# Substitutions in a minibinder against an HMA domain-containing protein

The target is an HMA domain-containing protein from Actinomycetota.

Target sequence: MTTLDLVADDISCGHCKASIESDLGQRPGVHGVEVDIDTRTIHVTYDEDQTSTEAIKAILAEIGYPAT

Starting binder sequence: SIRALRGLLRNLSNQLLGIIEKSPGISDKYKIRVEELASLISASSSREDKERYFLELISVYREMEPERDVERARDQIESVPRVKKRIEDWLRNN

In silico complex, binder last:
């Protein structure tokens, strides 16, 4: 398991948090997603054998929340 | 890809819903319309339909201006122009 912290400027409210947590949390290899609205941060726990940092960033861009 | 457009439109919808929820006394008609548009965006496979729904979301955003609480919804209000620009840039390049 690997932890990953990303920042997405468009995170502004609970609707943004819900969208990210719901969509990203359903992806293969993603075991935990927690969005902190105040810091605009996405905390991801994932299985390195199933997914990657680059795949997670690509998913976030596709769901409308590009992150770095 | 068309999935990226759908994602950006979902982001825009989320910003508008955030404005609505943070604006005490705002008419329920805006929430109803945004949720309806979000459903249509998800169901459509057409770029042309999604572009039309984008314009309708922007229309709702402008219509609710007299009723929105700028102080409570500042972050969402400031995010709308940024997300709108990303959608417009996508449409220009695709």

Every structure and every effect on binding described here is a computational prediction, not a measurement.

## Round 1: Gln76→Glu

Gln76, in binder helix 4, hydrogen-bonds to the backbone of target Ser12 and rests against target Ser12 and Cys13. At first pass, the prediction is that Gln76→Glu helps binding greatly.

The glutamate makes no lasting contact with the target, so the contacts do not explain the gain. This design becomes the parent sequence, the one on which later substitutions are made and against which they are judged.

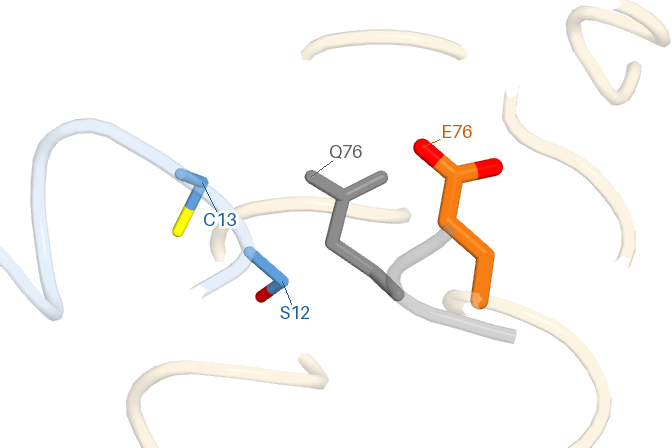
Gln76→Glu beside target Ser12 and Cys13, with the old side chain in gray, the new one in orange and target residues in blue. These views use one predicted model apiece and draw its polar contacts as dashes; a bond that most other predictions lack is treated as absent in the text.

## Round 2: Gln15→Arg

Gln15, in binder helix 1, hydrogen-bonds to target Ser12 and to the backbone of target Asp10. The binder with Gln15→Arg is predicted to fall far short of the parent sequence.

Arginine keeps these bonds, lies against Asp10 and adds a salt bridge to it. The contacts look favorable and do not account for the loss, though the longer side chain may be hard to accommodate beside this loop. Gln15 stays.

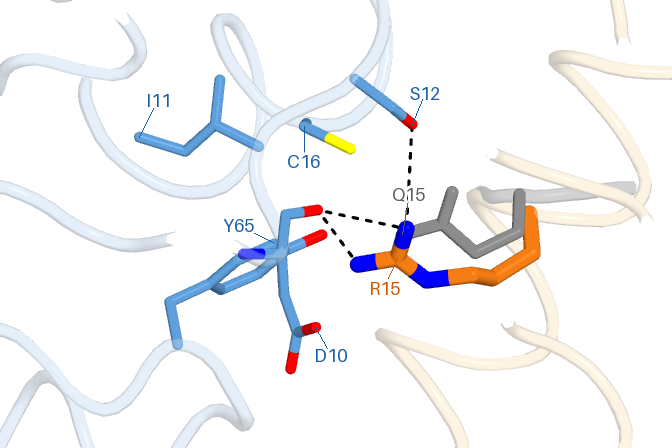
Gln15→Arg with target Asp10, Ile11, Ser12, Cys16 and Tyr65.

## Round 3: Glu76→Pro

Binder Glu76, which has no regular partner on the target, now gives way to proline. This substitution is expected to strengthen the complex.

The proline ring settles against target Ser12. A compact side chain may suit the close approach to this loop, and proline's restricted backbone could also steady the local shape of the binder. Pro76 joins the parent sequence.

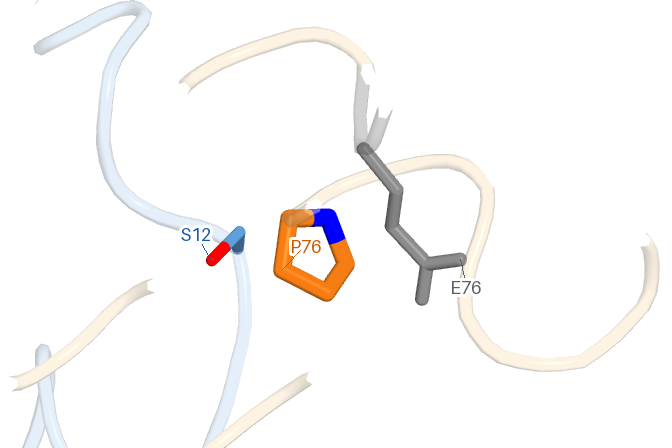
Glu76→Pro next to target Ser12.

## Round 4: Arg86→His

Arg86, further along binder helix 4, forms a salt bridge with target Asp10. Set against the parent sequence, Arg86→His comes out far worse in predicted binding.

Histidine still hydrogen-bonds to Asp10, but it is shorter and mostly uncharged at neutral pH. The acidic target residue probably favors the reach and full positive charge of arginine, which is retained.

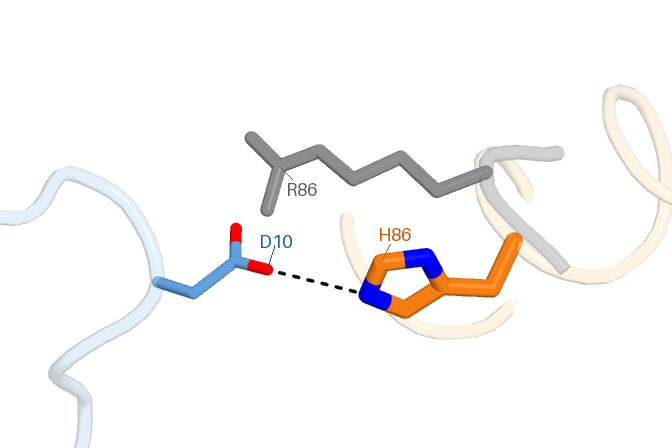
Arg86→His near target Asp10, with the old binder superimposed on the new pose.

## Round 5: Gln15→Ile

Isoleucine replaces binder Gln15, the hydrogen-bond partner of target Ser12 and the Asp10 backbone. In the model, Gln15→Ile seems to hurt binding badly.

Isoleucine only grazes Ser12, and its side chain cannot form hydrogen bonds. Binder Asn11 also loses its bond to target Asp10, and binder Asp75 parts from target Ser12 and Arg40. Taken with round 2, this suggests that the site needs both polarity and a size near glutamine's. The parent sequence is unchanged.

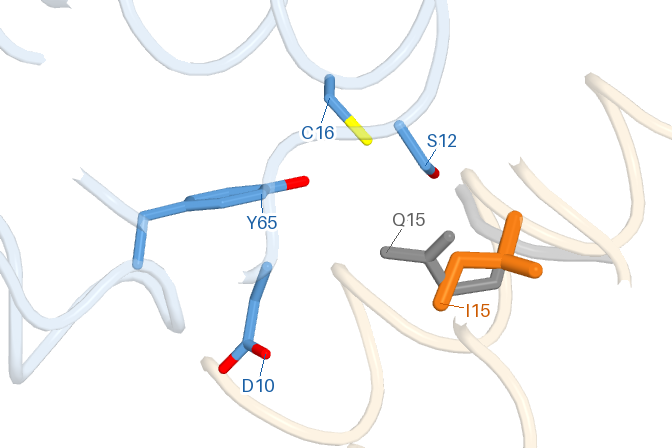
Gln15→Ile with target Asp10, Ser12, Cys16 and Tyr65.

## Round 6: Ala4→Glu

Ala4, near the start of binder helix 1, makes only glancing contact with target Glu62. The binder with Ala4→Glu is predicted to roughly match the parent sequence.

Glutamate brushes target Ala61 and Glu62. An added negative charge near Glu62 might look costly, but at the rim of the interface the side chain can probably turn toward water. The substitution is not kept.

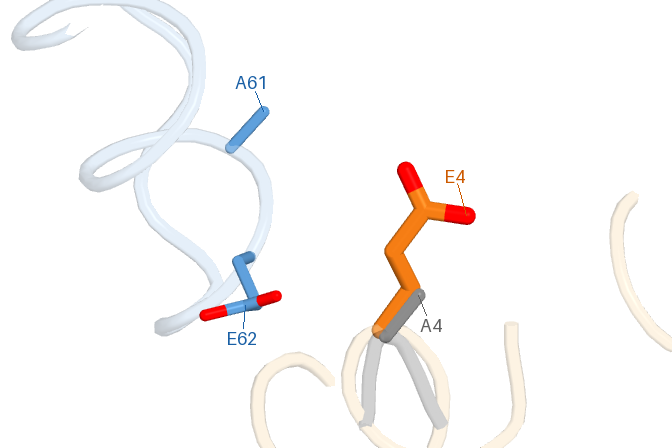
Ala4→Glu beside target Ala61 and Glu62.

## Round 7: Arg3→Lys and Arg10→Tyr

In binder helix 1, Arg3 lies against target Glu62 and forms a salt bridge with it, while binder Arg10 just reaches target Ser19. Together, Arg3→Lys and Arg10→Tyr are expected to weaken the complex greatly.

Lys3 keeps the charge but loses the salt bridge, and Tyr10 remains in marginal contact with Ser19. Target Asp10 gains contact with binder Val83 but loses its hydrogen bond to binder Asn11. The missing bridge is a plausible cause, although neither substitution is tested alone. Both are dropped.

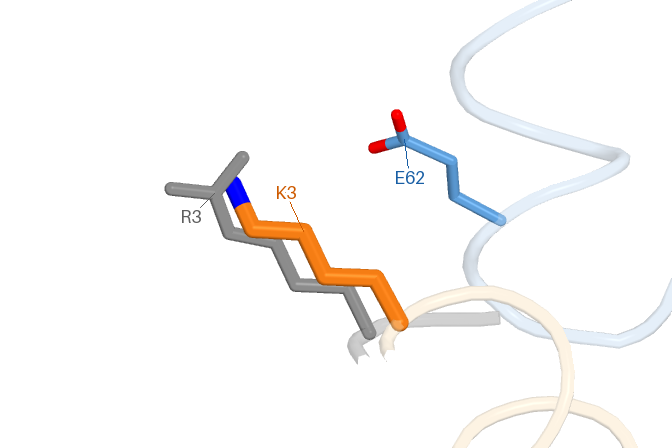
Arg3→Lys next to target Glu62.

## Round 8: Asn11→Trp

Asn11, in binder helix 1, nestles against target Gly64 and Tyr65 and hydrogen-bonds to target Asp10 and the Gly64 backbone. Compared with the parent sequence, Asn11→Trp gives far worse computed binding.

Tryptophan leans on Asp10 and Tyr65 and bonds to the Asp10 backbone, but the link to Gly64 is gone. Target Ser19 switches partners from binder Asn14 to binder Arg10, and target Arg40 from binder Asp75 to binder Glu78; Asp75 also leaves target Ser12. The large ring probably forces the interface to rearrange. Asn11 stays.

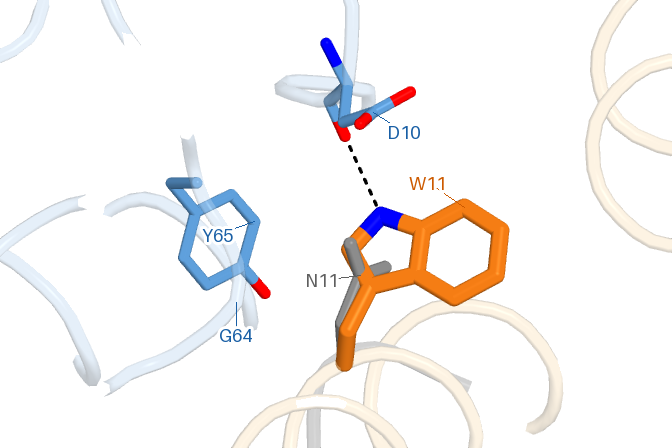
Asn11→Trp with target Asp10, Gly64 and Tyr65.

## Round 9: Asn14→His and Ser79→Leu

Asn14, in binder helix 1, sits against target His15 and hydrogen-bonds to its backbone and to target Ser19 and Tyr65. Ser79, in binder helix 4, skims target Asp9, Asp10 and Ser12. The binder with Asn14→His and Ser79→Leu is predicted to underperform the parent sequence.

His14 still touches His15 and bonds to Tyr65, but loses the bonds to the His15 backbone and to Ser19, which turns to binder Arg10. Leu79 rests on target Asp10, while binder Asp75 leaves target Ser12 and binder Arg82 releases the target Asp9 backbone. The lost bonds at position 14 may be responsible, but the two effects cannot be separated. Neither substitution is kept.

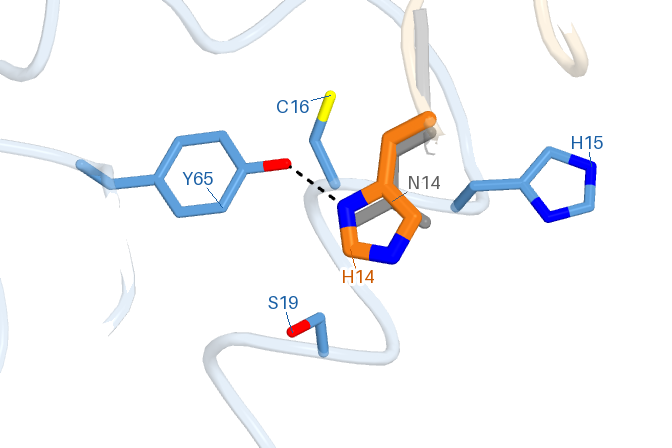
Asn14→His with target His15, Cys16, Ser19 and Tyr65.

## Round 10: Arg86→Tyr

Tyrosine takes the place of binder Arg86, a salt-bridge partner of target Asp10. A first look at the prediction suggests that Arg86→Tyr hurts binding severely.

Tyr86 finds no stable contact. Elsewhere, binder Arg10 engages target Ser19 and Ile63 and binder Val80 meets target Asp10, while binder Asn14 loses Ser19 and binder Asp75 loses target Ser12 and Arg40. As with histidine, removing the positive charge is the likely problem. Arg86 remains.

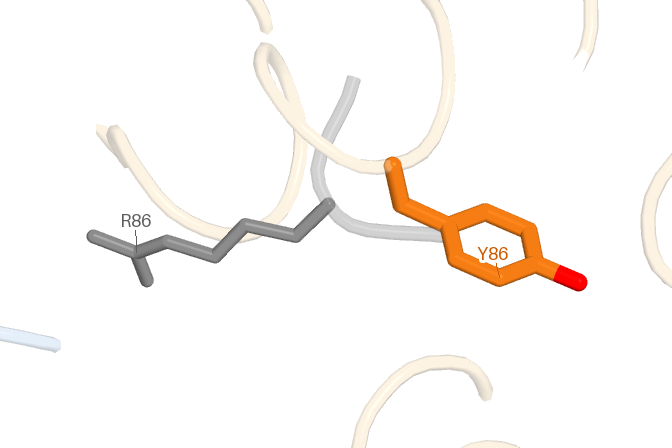
Arg86→Tyr, with the old binder superimposed on the new pose and no target residue near enough to draw.

## Round 11: Asn11→Asp

Binder Asn11, which links target Asp10 to Gly64 and touches target Tyr65, is exchanged for an acid of nearly the same shape. Asn11→Asp is expected to weaken the complex greatly.

The binder can no longer be placed reliably on the target, so there are no new contacts to read. Aspartate lacks asparagine's hydrogen-bond donor and would bring negative charge close to Asp10, and either could explain the result. The substitution is discarded.

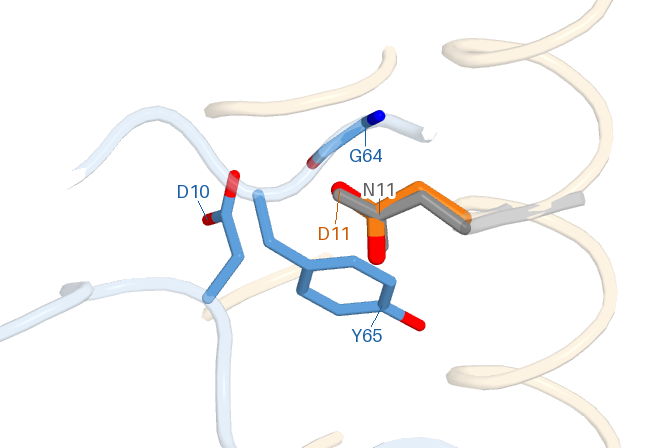
Asn11→Asp with target Asp10, Gly64 and Tyr65.

## Round 12: Ala4→Leu and Ser79→Ile

Binder Ala4 lightly touches target Glu62, and binder Ser79 is just within reach of target Asp9, Asp10 and Ser12. Relative to the parent sequence, Ala4→Leu with Ser79→Ile gives better predicted binding.

Leu4 only skims target Ala61 and Glu62, whereas Ile79 fits against target Asp10. Filling that space is a plausible source of the gain, but neither substitution is isolated. Leucine at position 79 makes a similar contact in round 9, where its companion may mask a benefit. Leu4 and Ile79 both enter the parent sequence.

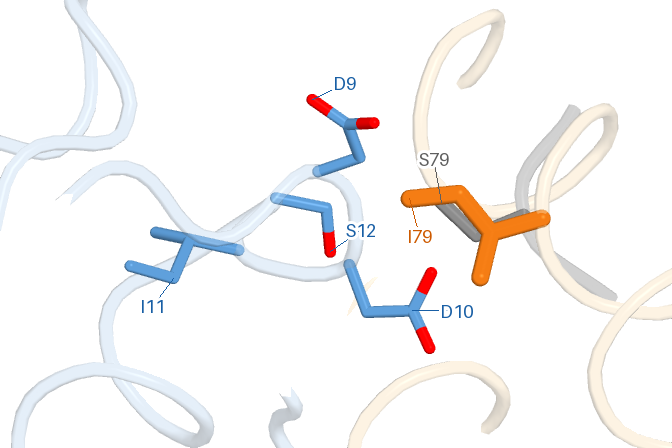
Ser79→Ile with target Asp9, Asp10, Ile11 and Ser12.

## Round 13: Asp75→Ala

Asp75, in binder helix 4, forms a salt bridge with target Arg40. As modelled, Asp75→Ala seems about neutral for binding.

Alanine gives up the bridge and tucks against target Ser12. Salt bridges exposed to water often contribute little, and that may be the case here, or the small nonpolar contact may compensate. The parent sequence keeps Asp75.

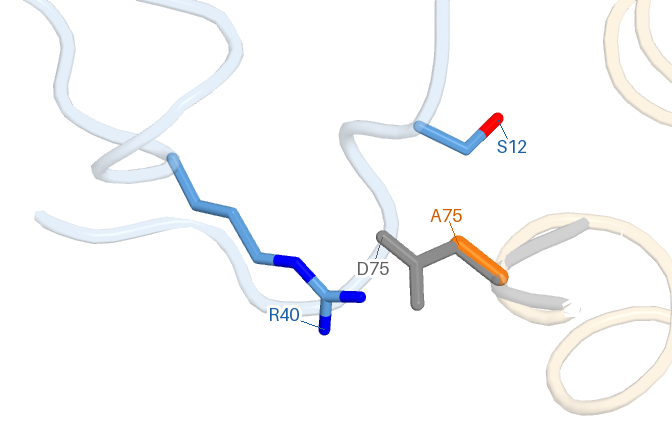
Asp75→Ala with target Ser12 and Arg40.

## Round 14: Leu8→Arg and Asp75→Trp

Leu8, in binder helix 1, grazes target Gly64, and binder Asp75 pairs with target Arg40. The binder with Leu8→Arg and Asp75→Trp is predicted to trail the parent sequence by a wide margin.

Arg8 hardly engages Gly64, and Trp75 presses on target Ser12. Binder Pro76 loses its contact with Ser12, and binder Arg3 no longer lies snugly against target Glu62. Since alanine at position 75 is tolerated, the lost bridge to Arg40 is unlikely to be the whole cause. Tryptophan's bulk, the change at position 8 or both may be responsible. Neither is carried forward.

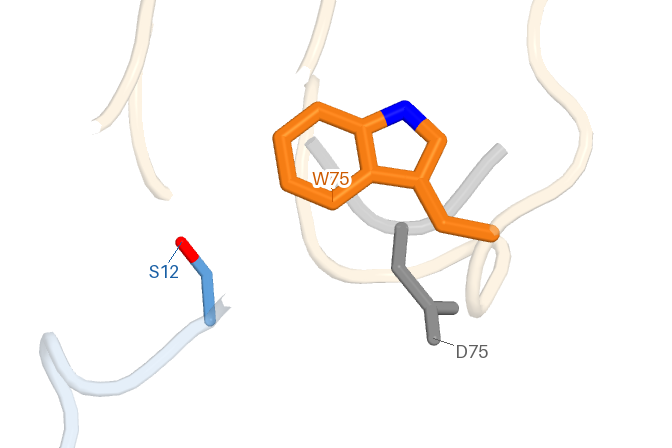
Asp75→Trp near target Ser12, with the old binder superimposed on the new pose.

## Round 15: Asn14→Val

In the current parent sequence, binder Asn14 touches target His15 and Cys16 and hydrogen-bonds to target Ser19, Tyr65 and the His15 backbone. Asn14→Val is expected to leave the complex much weaker.

Valine still fits against His15 and Cys16, and binder Ile79 gains contact with target Ser12, but the hydrogen bonds at position 14 vanish. This points to the polar network as the position's main contribution, consistent with round 9. Asn14 is retained.

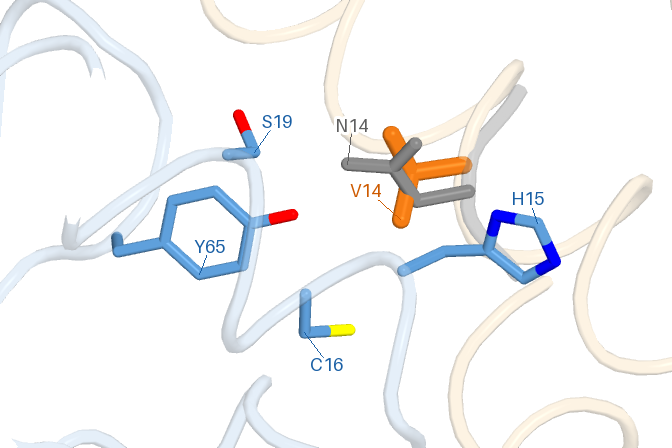
Asn14→Val with target His15, Cys16, Ser19 and Tyr65.

## Round 16: Asn11→Phe

Phenylalanine replaces binder Asn11, which bonds to target Asp10 and the Gly64 backbone alongside target Tyr65. Against the parent sequence, computed binding for Asn11→Phe is far worse.

No dependable arrangement of the complex emerges. The ring cannot supply the amide's hydrogen bonds and is probably too large for the site. With tryptophan and aspartate also faring poorly, both size and bonding pattern appear to matter. The parent sequence stands.

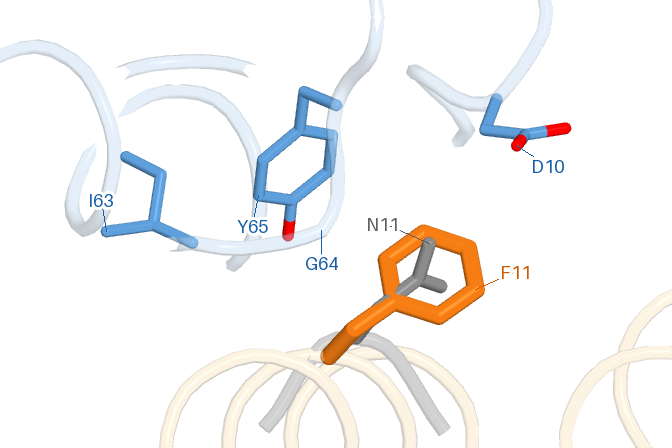
Asn11→Phe with target Asp10, Ile63, Gly64 and Tyr65.

## The resulting design

The best design overall is the one from round 12. It carries Ala4→Leu, Gln76→Pro (by way of glutamate) and Ser79→Ile. It is predicted to bind far better than the starting design, and its interface is modelled with confidence.

Final binder sequence: SIRLLRGLLRNLSNQLLGIIEKSPGISDKYKIRVEELASLISASSSREDKERYFLELISVYREMEPERDVERARDPIEIVPRVKKRIEDWLRNN

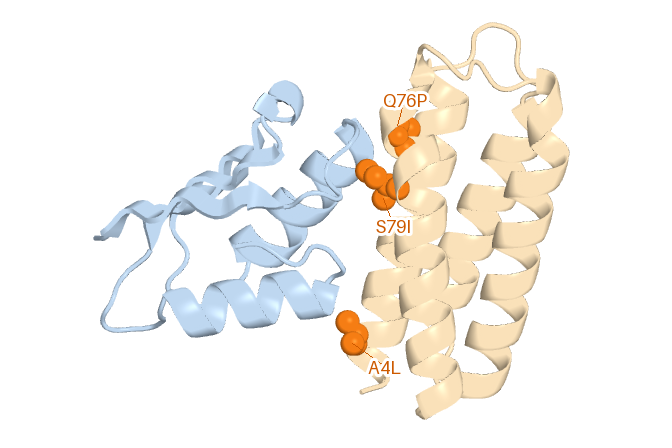
The whole final complex, with the target in pale blue, the binder in pale orange and side chains that differ from the start as orange spheres.

## What this target wants from a binder

The predictions favor neutral amides at the center of binder helix 1. Asn11 joins target Asp10 to the Gly64 backbone, Asn14 ties together target His15, Ser19 and Tyr65, and Gln15 holds target Asp10 and Ser12. Binder Leu17 and Glu21 also meet target His15, although their importance is untested.

Around this center, the predictions favor arginines facing the target's acids. The evidence is clearest for binder Arg86 at target Asp10 and only suggestive for binder Arg3 at target Glu62; binder Arg82 also pairs with Asp10 but is never varied. Helix 4 does best with a compact proline at position 76 against target Ser12. Isoleucine at binder position 79 is favored together with leucine at position 4, while the salt bridge from binder Asp75 appears dispensable.

The predictions argue against aromatic or acidic residues at binder position 11, nonpolar replacements at 14 or 15, arginine at 15 and loss of the positive charge at 86. Modelled gains come from positions outside this polar network, with the network itself left intact.